User: The target is a cyanobacterial protein annotated as containing a putative restriction endonuclease domain, and the binder is a 66-residue minibinder. Where do they meet?

Target sequence: MVQAPTQTLTLEEFLKLPETKPASEYIDGEIIQKPMPQGKHSKLQGKLVTTINNIVEEQKIALAFPELRCTFGGRSIVPDVVVFAWERIPLDESGDIANVFAAAPDWTIEILSPDQSQTKVTGKILHCLKYGTKLGWLVDPDEKSVLVYPPGQQPELLEQPEDVLPVPDLVKDFRLTVGDLFGWLRII

Starting binder: QKLTEEEAYELYIQFLNALVNGDPDRTFTLDGIDLTEREALERILEFAEDAGEDEIAEYLREYLAQ

Backbone model:
């Protein structure tokens, strides 16, 4: 095989490369490795996925996925939690969930880690909204707050324990306050 | 002087970004020490072979052979 050195790495070429640990994202000509998850991030991520799926999965309304690569709009991102309406989940030829998701989720949730750029994480949510995402959450475990990003509207900061977190219409039976969310970090 | 997993991925991400930007001859930095592309990739390859990261090892062997 004869191969000249590649002057640029395209998104399509990036997707053919082996995955890194933790995952890397392709954003506007930059490859960014996600930080290793730590205790607060891991707890919230896992609990969100199980709590959402306990409500939506049996009735075939939607599925929540942790750490799922979503490739759309010229980027490949790996949000901490995504939710897809049941009908939007790609299937392989056998009828199982496909490995490749080439669409924006209906709901995207990002959980800040101590060493992440908040601007870069916000940009991931804004990219999702641009391509059809119905709602974004930016969860800040340090400040115990959530910025909620509805499409086409100003984000709303929710930081009072009694504040009810907005959810997409497709999961309207899911109800969670800010206090409930961050109460998952308390084990005493 | 084996790389840790974190160090190997740090260098690998620098290499991938050099490819994205079309600047394959840039020096790469680990712990404040500059490495050439070849030096960095040879160290990543050693890590990948030792760790059983066969896909990364195969990719780097092919890249280095050109």
């Amino acid at each position: 095989m004869v191969q000249a050195p590649t002057q640029t790495l395209t998104l399509e070429e990036f997707l053919k490369l082996p995955e890194t640990k933790p995952a890397s994202e392709y954003i506007d000509g930059e490859i960014i490795q996600k930080p290793m998850p730590q205790g607060k991030h891991s707890k919230l991520q896992g609990k969100l996925v199980t709590t959402i799926n306990n409500i939506v999965e049996e009735q075939k309304i939607a599925l929540a996925f942790p750490e799922l690569r979503c490739t759309f709009g010229g980027r490949s991102i790996v949000p901490d939690v995504v939710v897809f309406a049941w009908e939007r989940i790609p299937l392989d030829e056998s009828g199982d969930i496909a490995n490749v998701f080439a669409a924006a989720p209906d709901w995207t949730i990002e959980i800040l880690s101590p060493d992440q750029s908040q601007t870069k994480v916000t940009g991931k949510i804004l990219h999702c909204l641009k391509y059809g995402t119905k709602l974004g959450w930016l969860v800040d475990p340090d400040e115990k707050s959530v910025l909620v990003y509805p499409p086409g509207q100003q984000p709303e900061l929710l930081e009072q324990p009694e504040d009810v977190l907005p959810v997409p219409d497709l999961v309207k039976d899911f109800r969670l306050t800010v206090g409930d969310l961050f109460g998952w970090l308390r084990i005493i | 002087q084996k790389l840790t997993e974190e160090e190997a991925y740090e260098l690998y991400i620098q290499f991938l970004n050099a490819l994205v930007n079309g600047d394959p001859d840039r020096t790469f930095t680990l712990d404040g020490i500059d490495l050439t592309e070849r030096e960095a990739l040879e160290r990543i390859l050693e890590f990948a072979e030792d760790a059983g990261e066969d896909e990364i090892a195969e990719y780097l062997r092919e890249y280095l052979a050109q």

Expert: The site combines the target's loops around Leu9 and from Leu17 to Lys21 with strand residues such as Ile31 and Gln33. The binder faces it with its first and third helices, plus Glu53 in a loop. Structures and binding changes alike are computed here, not measured.

User: Each trial mutates the parent sequence, meaning the best binder so far. Judge glutamate 53 to lysine with glutamate 55 to tryptophan: does binding drop?

Expert: Yes, predicted binding drops sharply, and no reliable complex emerges. In the parent, Glu53 forms a salt bridge with the target's Lys21, and Glu55 rests against its Pro18. Lysine would put like charges together and tryptophan adds bulk, but their effects can't be separated.

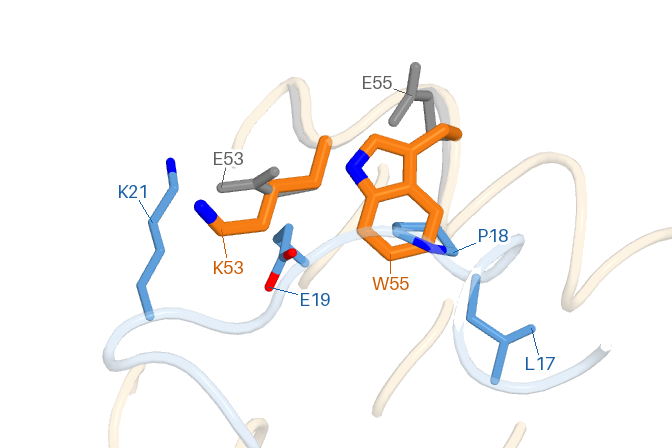
Glutamate 53 to lysine and glutamate 55 to tryptophan, overlaid on the parent's pose near Pro18 and Lys21, with old side chains gray, new ones orange and target residues blue. Here and below, any dashes link polar atoms that lie close in one sampled model; some don't hold up in repeat predictions, and the text doesn't count them.

User: Assess tyrosine 9 to phenylalanine, isoleucine 13 to glycine and glutamate 53 to glutamine: is affinity gained or lost?

Expert: Lost, heavily, in the prediction, which leaves the binder's position uncertain. Tyr9 normally lies against the target's Thr20 and Lys21, and Ile13 against its Gln33. Glycine removes a side chain and tends to destabilize helices, while glutamine cannot form a salt bridge. Either could contribute.

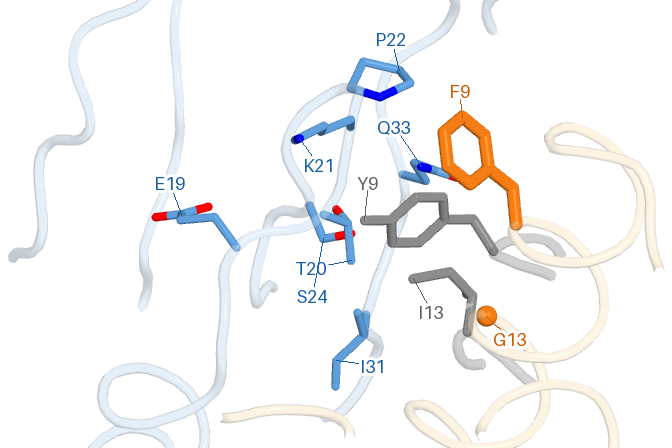
Tyrosine 9 to phenylalanine and isoleucine 13 to glycine, overlaid on the parent's pose near the target's Thr20, Lys21 and Gln33.

User: True or false: leucine 16 to tryptophan, valine 20 to glutamine and glycine 22 to asparagine would boost affinity.

Expert: False; predicted affinity plunges, with no dependable binding mode. The parent's Leu16 and Val20 together cover the target's hydrophobic Leu9, Leu17 and Ile31, while loop residue Gly22 only grazes its Gln7 and Thr8. A large ring and a polar amide may fit that greasy patch poorly.

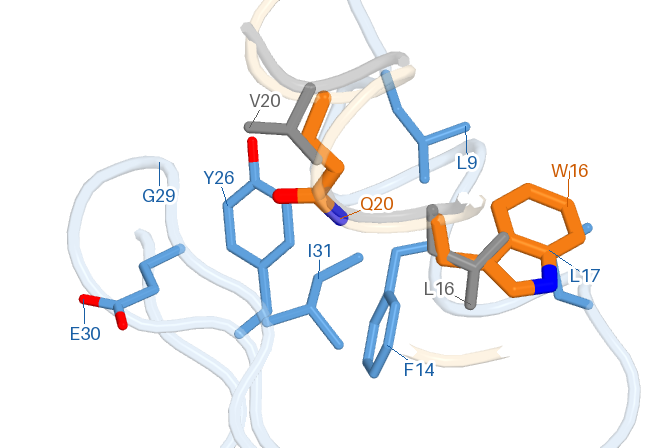
Leucine 16 to tryptophan and valine 20 to glutamine, overlaid on the parent's pose near the target's Leu9, Leu17 and Ile31.

User: With isoleucine 13 to valine, valine 20 to leucine and glutamate 55 to lysine, is binding tightened or loosened?

Expert: Seemingly neither, as modelled, so the parent stays. Val13 still meets the target's Gln33, and Lys55 its Pro18. Leu20 reaches further than valine, adding the target's Tyr26 and Glu30, but the binder's Leu16 loses its contact with Leu17. Gains and losses might be cancelling.

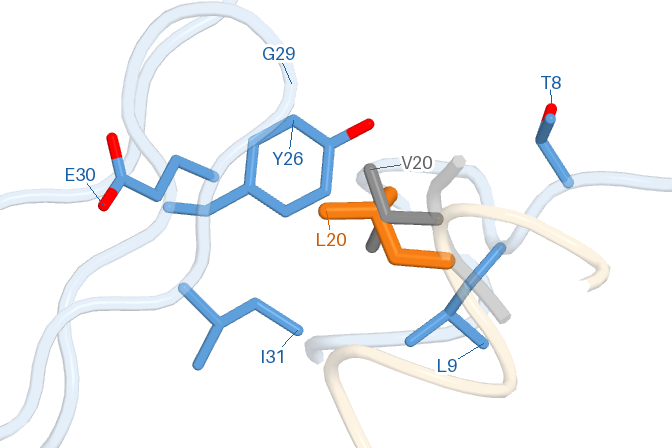
Valine 20 to leucine, with the target's Leu9, Tyr26, Glu30 and Ile31.

User: Judge leucine 19 to arginine with isoleucine 56 to leucine: does binding drop?

Expert: No, predicted binding climbs, and both mutations enter the parent sequence. Leu19, on the first helix, makes backbone hydrogen bonds with the target's Thr8 and Leu9. Arg19 keeps only the bond to Leu9 but also nestles against that residue, as arginine's long hydrocarbon stem allows. On the third helix, Leu56 touches the target's Pro18 more lightly than isoleucine does. Neither mutation can be credited alone.

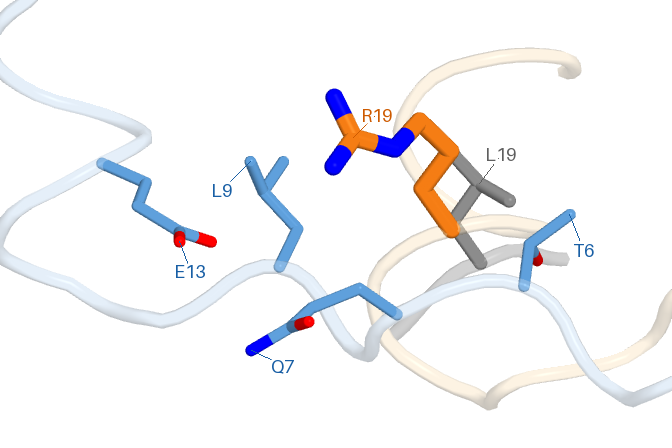
Leucine 19 to arginine, with the target's Gln7, Leu9 and Glu13.

User: Assess valine 20 to leucine by itself: is affinity gained or lost?

Expert: Likely neither; computed affinity holds, and valine stays. Leucine again adds the target's Tyr26 and Glu30 to valine's partners, Leu9, Gly29 and Ile31. The binder's Arg19 also gains a salt bridge with the target's Glu13. Extra contacts need not mean a better interface.

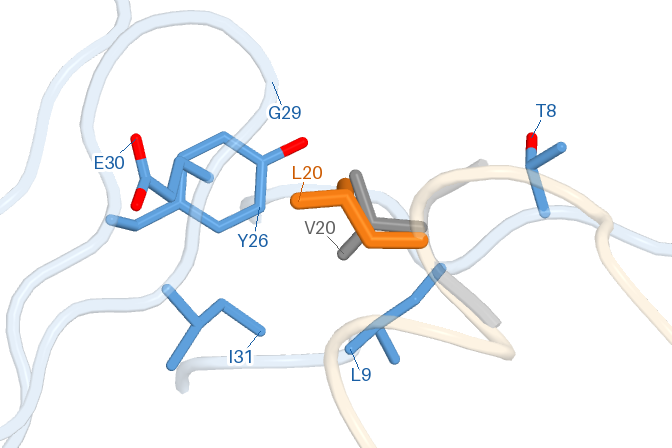
Valine 20 to leucine, with the target's Leu9, Tyr26, Gly29 and Ile31.

User: True or false: asparagine 17 to phenylalanine, valine 20 to proline and glutamate 53 to glutamine would boost affinity.

Expert: False; predicted affinity falls steeply, and the binder has no convincing placement. The parent's Asn17 hydrogen-bonds to the backbone of the target's Ile31, which a phenylalanine side chain cannot do. Proline may distort the first helix, and glutamine gives up the charge pairing with the target's Lys21. Any of these could matter.

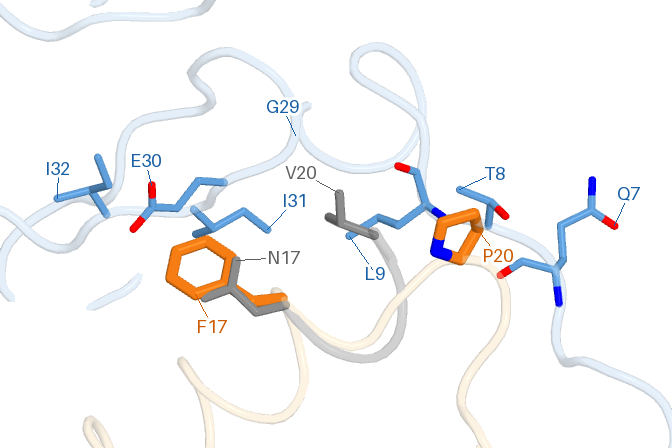
Asparagine 17 to phenylalanine and valine 20 to proline, overlaid on the parent's pose near the target's Leu9, Gly29 and Ile31.

User: With only isoleucine 13 to valine, is binding tightened or loosened?

Expert: Tightened, by the look of the prediction, so Val13 is carried forward. It keeps isoleucine's contact with the target's Gln33, while the binder's Tyr12 now leans on the target's Pro18 and hydrogen-bonds to its backbone. The smaller side chain may let the helix settle differently, though the same mutation brings no net gain in the earlier combination.

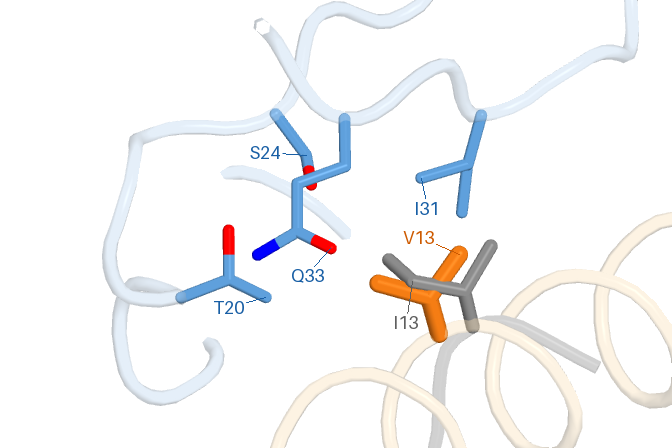
Isoleucine 13 to valine, with the target's Thr20, Ile31 and Gln33.

User: Judge tyrosine 9 to phenylalanine, leucine 16 to valine and glutamate 55 to glutamine: does binding drop?

Expert: Yes, predicted binding drops a long way, leaving no trustworthy complex. Leu16 now sits against the target's Leu9 and Ile31, which the shorter valine may struggle to reach. Phenylalanine retains the ring that meets the target's Thr20 and Lys21, and Glu55 only brushes its Pro18. Position 16 is a plausible but unproven cause.

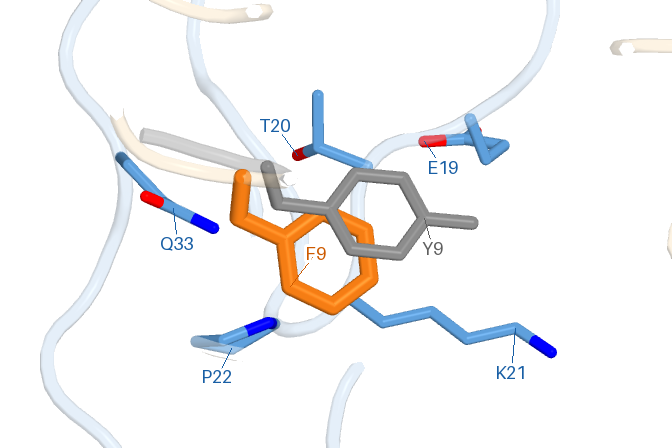
Tyrosine 9 to phenylalanine, overlaid on the parent's pose near the target's Thr20 and Lys21.

User: Assess leucine 56 to valine: is affinity gained or lost?

Expert: Likely lost, according to the prediction, so leucine stays. Both side chains contact the target's Pro18, but with valine the binder's Tyr12 loses its packing and hydrogen bond there. Leucine's length and greater helix preference may support this corner better.

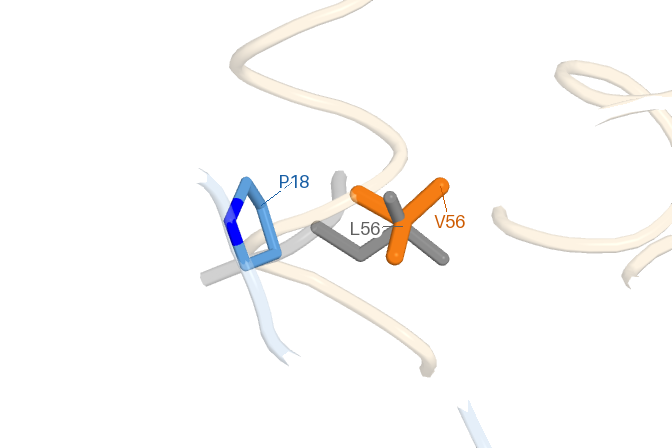
Leucine 56 to valine, with the target's Pro18.

User: True or false: phenylalanine 28 to leucine, glutamate 37 to isoleucine and glutamate 55 to lysine would boost affinity.

Expert: True, predicted affinity goes up, and all three join the parent sequence. Lys55 lies against the target's Pro18, which glutamate only skims, and the binder's Arg19 gains the salt bridge to the target's Glu13. Tyr12 loses its hold on Pro18, so that contact seems dispensable. Positions 28, in a strand, and 37, in the second helix, make no lasting target contact before or after. They could act indirectly, so lysine cannot take sole credit.

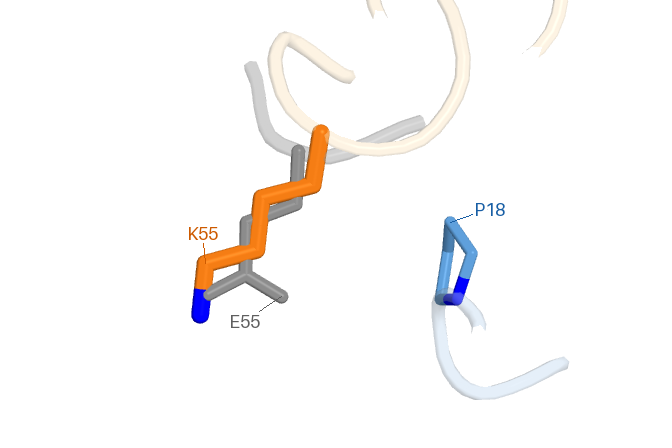
Glutamate 55 to lysine, with the target's Pro18.

User: With leucine 16 to asparagine, is binding tightened or loosened?

Expert: Greatly loosened, as modelled. Leucine covers the target's Leu9 and Ile31, whereas asparagine leaves both and meets its Leu17. The binder's Arg19 loses its salt bridge and Lys55 its Pro18 contact, although Tyr12 regains its hydrogen bond. This lone mutation suggests that the patch needs a hydrophobic partner at position 16.

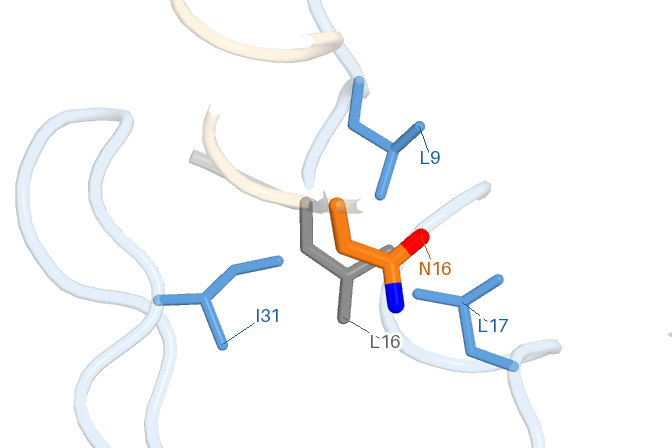
Leucine 16 to asparagine, with the target's Leu9, Leu17 and Ile31.

User: Judge glutamate 10 to proline: does binding drop?

Expert: No, predicted binding holds steady, and the parent is kept. Either residue only grazes the target's Gln33, and the binder's Glu5 picks up a contact with the target's Lys21. Proline often disrupts helices, but it may be tolerated this early in the first one.

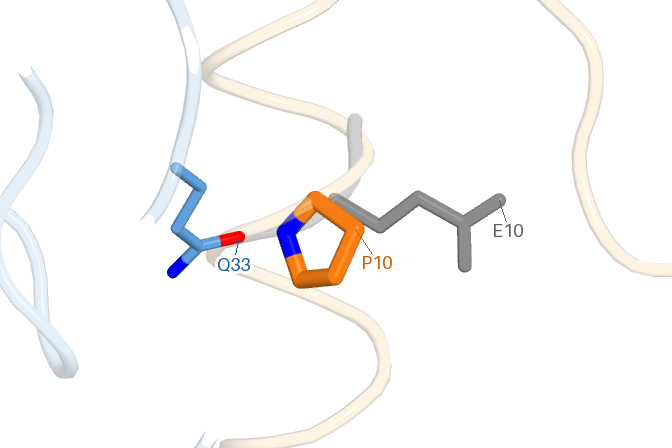
Glutamate 10 to proline, with the target's Gln33.

User: Assess proline 24 to glutamine: is affinity gained or lost?

Expert: Likely neither; modelled affinity stays about level, and proline remains. This loop position goes from no sustained contact to a faint touch on the target's Gln7, probably too peripheral to matter.

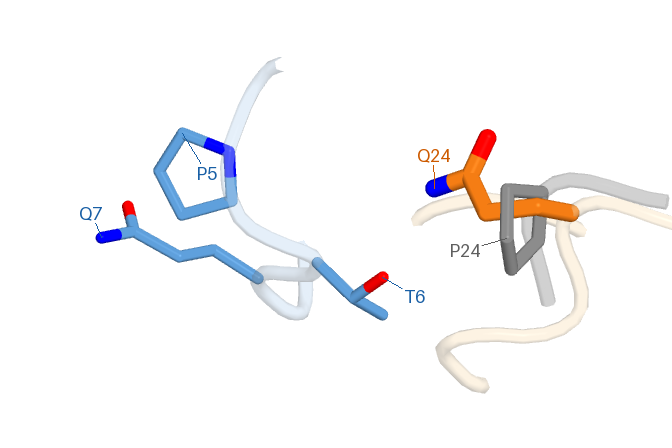
Proline 24 to glutamine, with the target's Pro5, Thr6 and Gln7.

User: True or false: tyrosine 12 to phenylalanine, proline 24 to leucine and leucine 56 to arginine would boost affinity.

Expert: False; predicted affinity goes far down. Arg56 keeps leucine's contact with the target's Pro18 and adds hydrogen bonds to the backbone there and at Glu19. However, Phe12 only skims the target's Thr20, where tyrosine sits snugly, and Leu24 merely brushes its Thr6. The binder's Glu53 loses its salt bridge and Tyr59 its Pro18 contact. The new bonds may come at the cost of the surrounding fit.

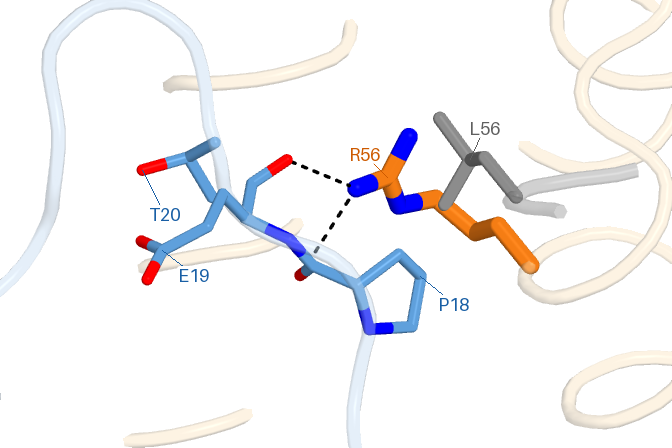
Leucine 56 to arginine, with the target's Pro18, Glu19 and Thr20.

User: With tyrosine 9 to phenylalanine alone, is binding tightened or loosened?

Expert: Seemingly neither in the prediction, so tyrosine stays. Both rings lie against the target's Thr20 and Lys21, making the hydroxyl look unnecessary. The losses in the two earlier trials containing this mutation therefore probably stem from its companions.

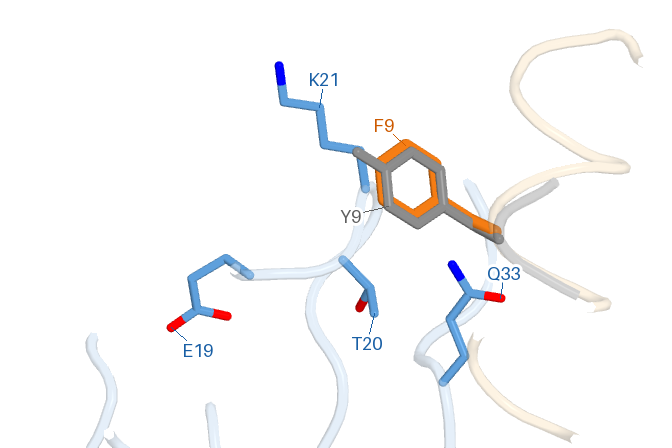
Tyrosine 9 to phenylalanine, with the target's Thr20 and Lys21.

User: Judge tyrosine 12 to asparagine, glutamate 53 to methionine and tyrosine 59 to phenylalanine: does binding drop?

Expert: Yes, predicted binding drops sharply, with no credible docked arrangement. Asparagine removes the ring resting on the target's Thr20, and methionine removes the charge facing its Lys21. Phenylalanine at 59 could still cover the target's Leu17 and Pro18, so the other two seem likelier causes.

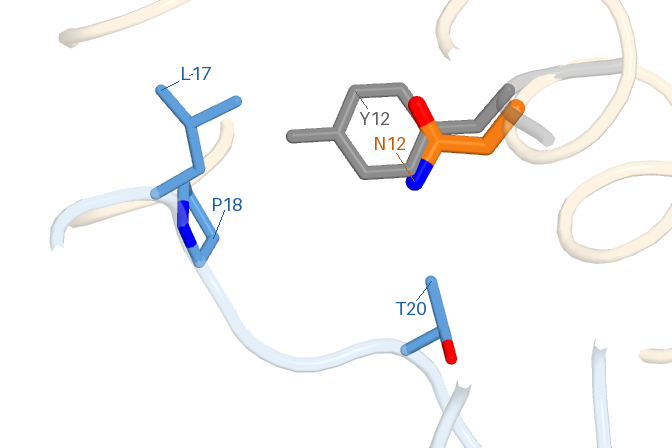
Tyrosine 12 to asparagine, overlaid on the parent's pose near the target's Leu17, Pro18 and Thr20.

User: Which design comes out best overall?

Expert: The current parent sequence, which has a confidently modelled interface and is predicted to bind far better than the start. Its new residues are Val13, Arg19, Leu28, Ile37, Lys55 and Leu56.

Final binder: QKLTEEEAYELYVQFLNARVNGDPDRTLTLDGIDLTIREALERILEFAEDAGEDKLAEYLREYLAQ

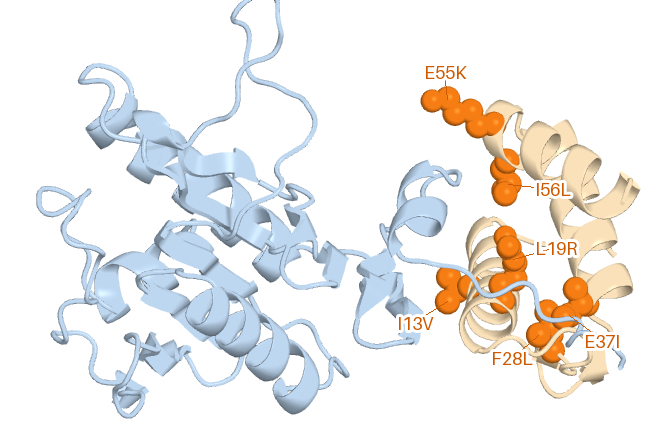
The whole final complex, with the target pale blue, the binder pale orange and side chains that differ from the start as orange spheres.

User: What does this target want from a binder?

Expert: The predictions favor hydrophobic cover for the target's Leu9 and Ile31, supplied by Leu16 and by valine or leucine at 20. Nearby, Asn17 and the backbone of Arg19 hydrogen-bond to the target's main chain, and arginine can also reach its Glu13. Valine is preferred to isoleucine at 13, opposite the target's Gln33.

Along the target's loop from Leu17 to Lys21, the favored design places rings at 9, 12 and 59, with either tyrosine or phenylalanine serving at 9. Lys55 and Leu56 meet the target's Pro18, and Glu53 pairs with its Lys21. Every variant replacing Glu53 fares much worse, though always alongside other mutations.

The predictions argue most directly against a small polar residue at 16 and against shortening Leu56 to valine. Less certainly, they discourage glycine at 13, a bulky ring at 16 or 17, glutamine or proline at 20, and replacing Tyr12. Extra contacts are not enough if the hydrophobic fit around them gives way.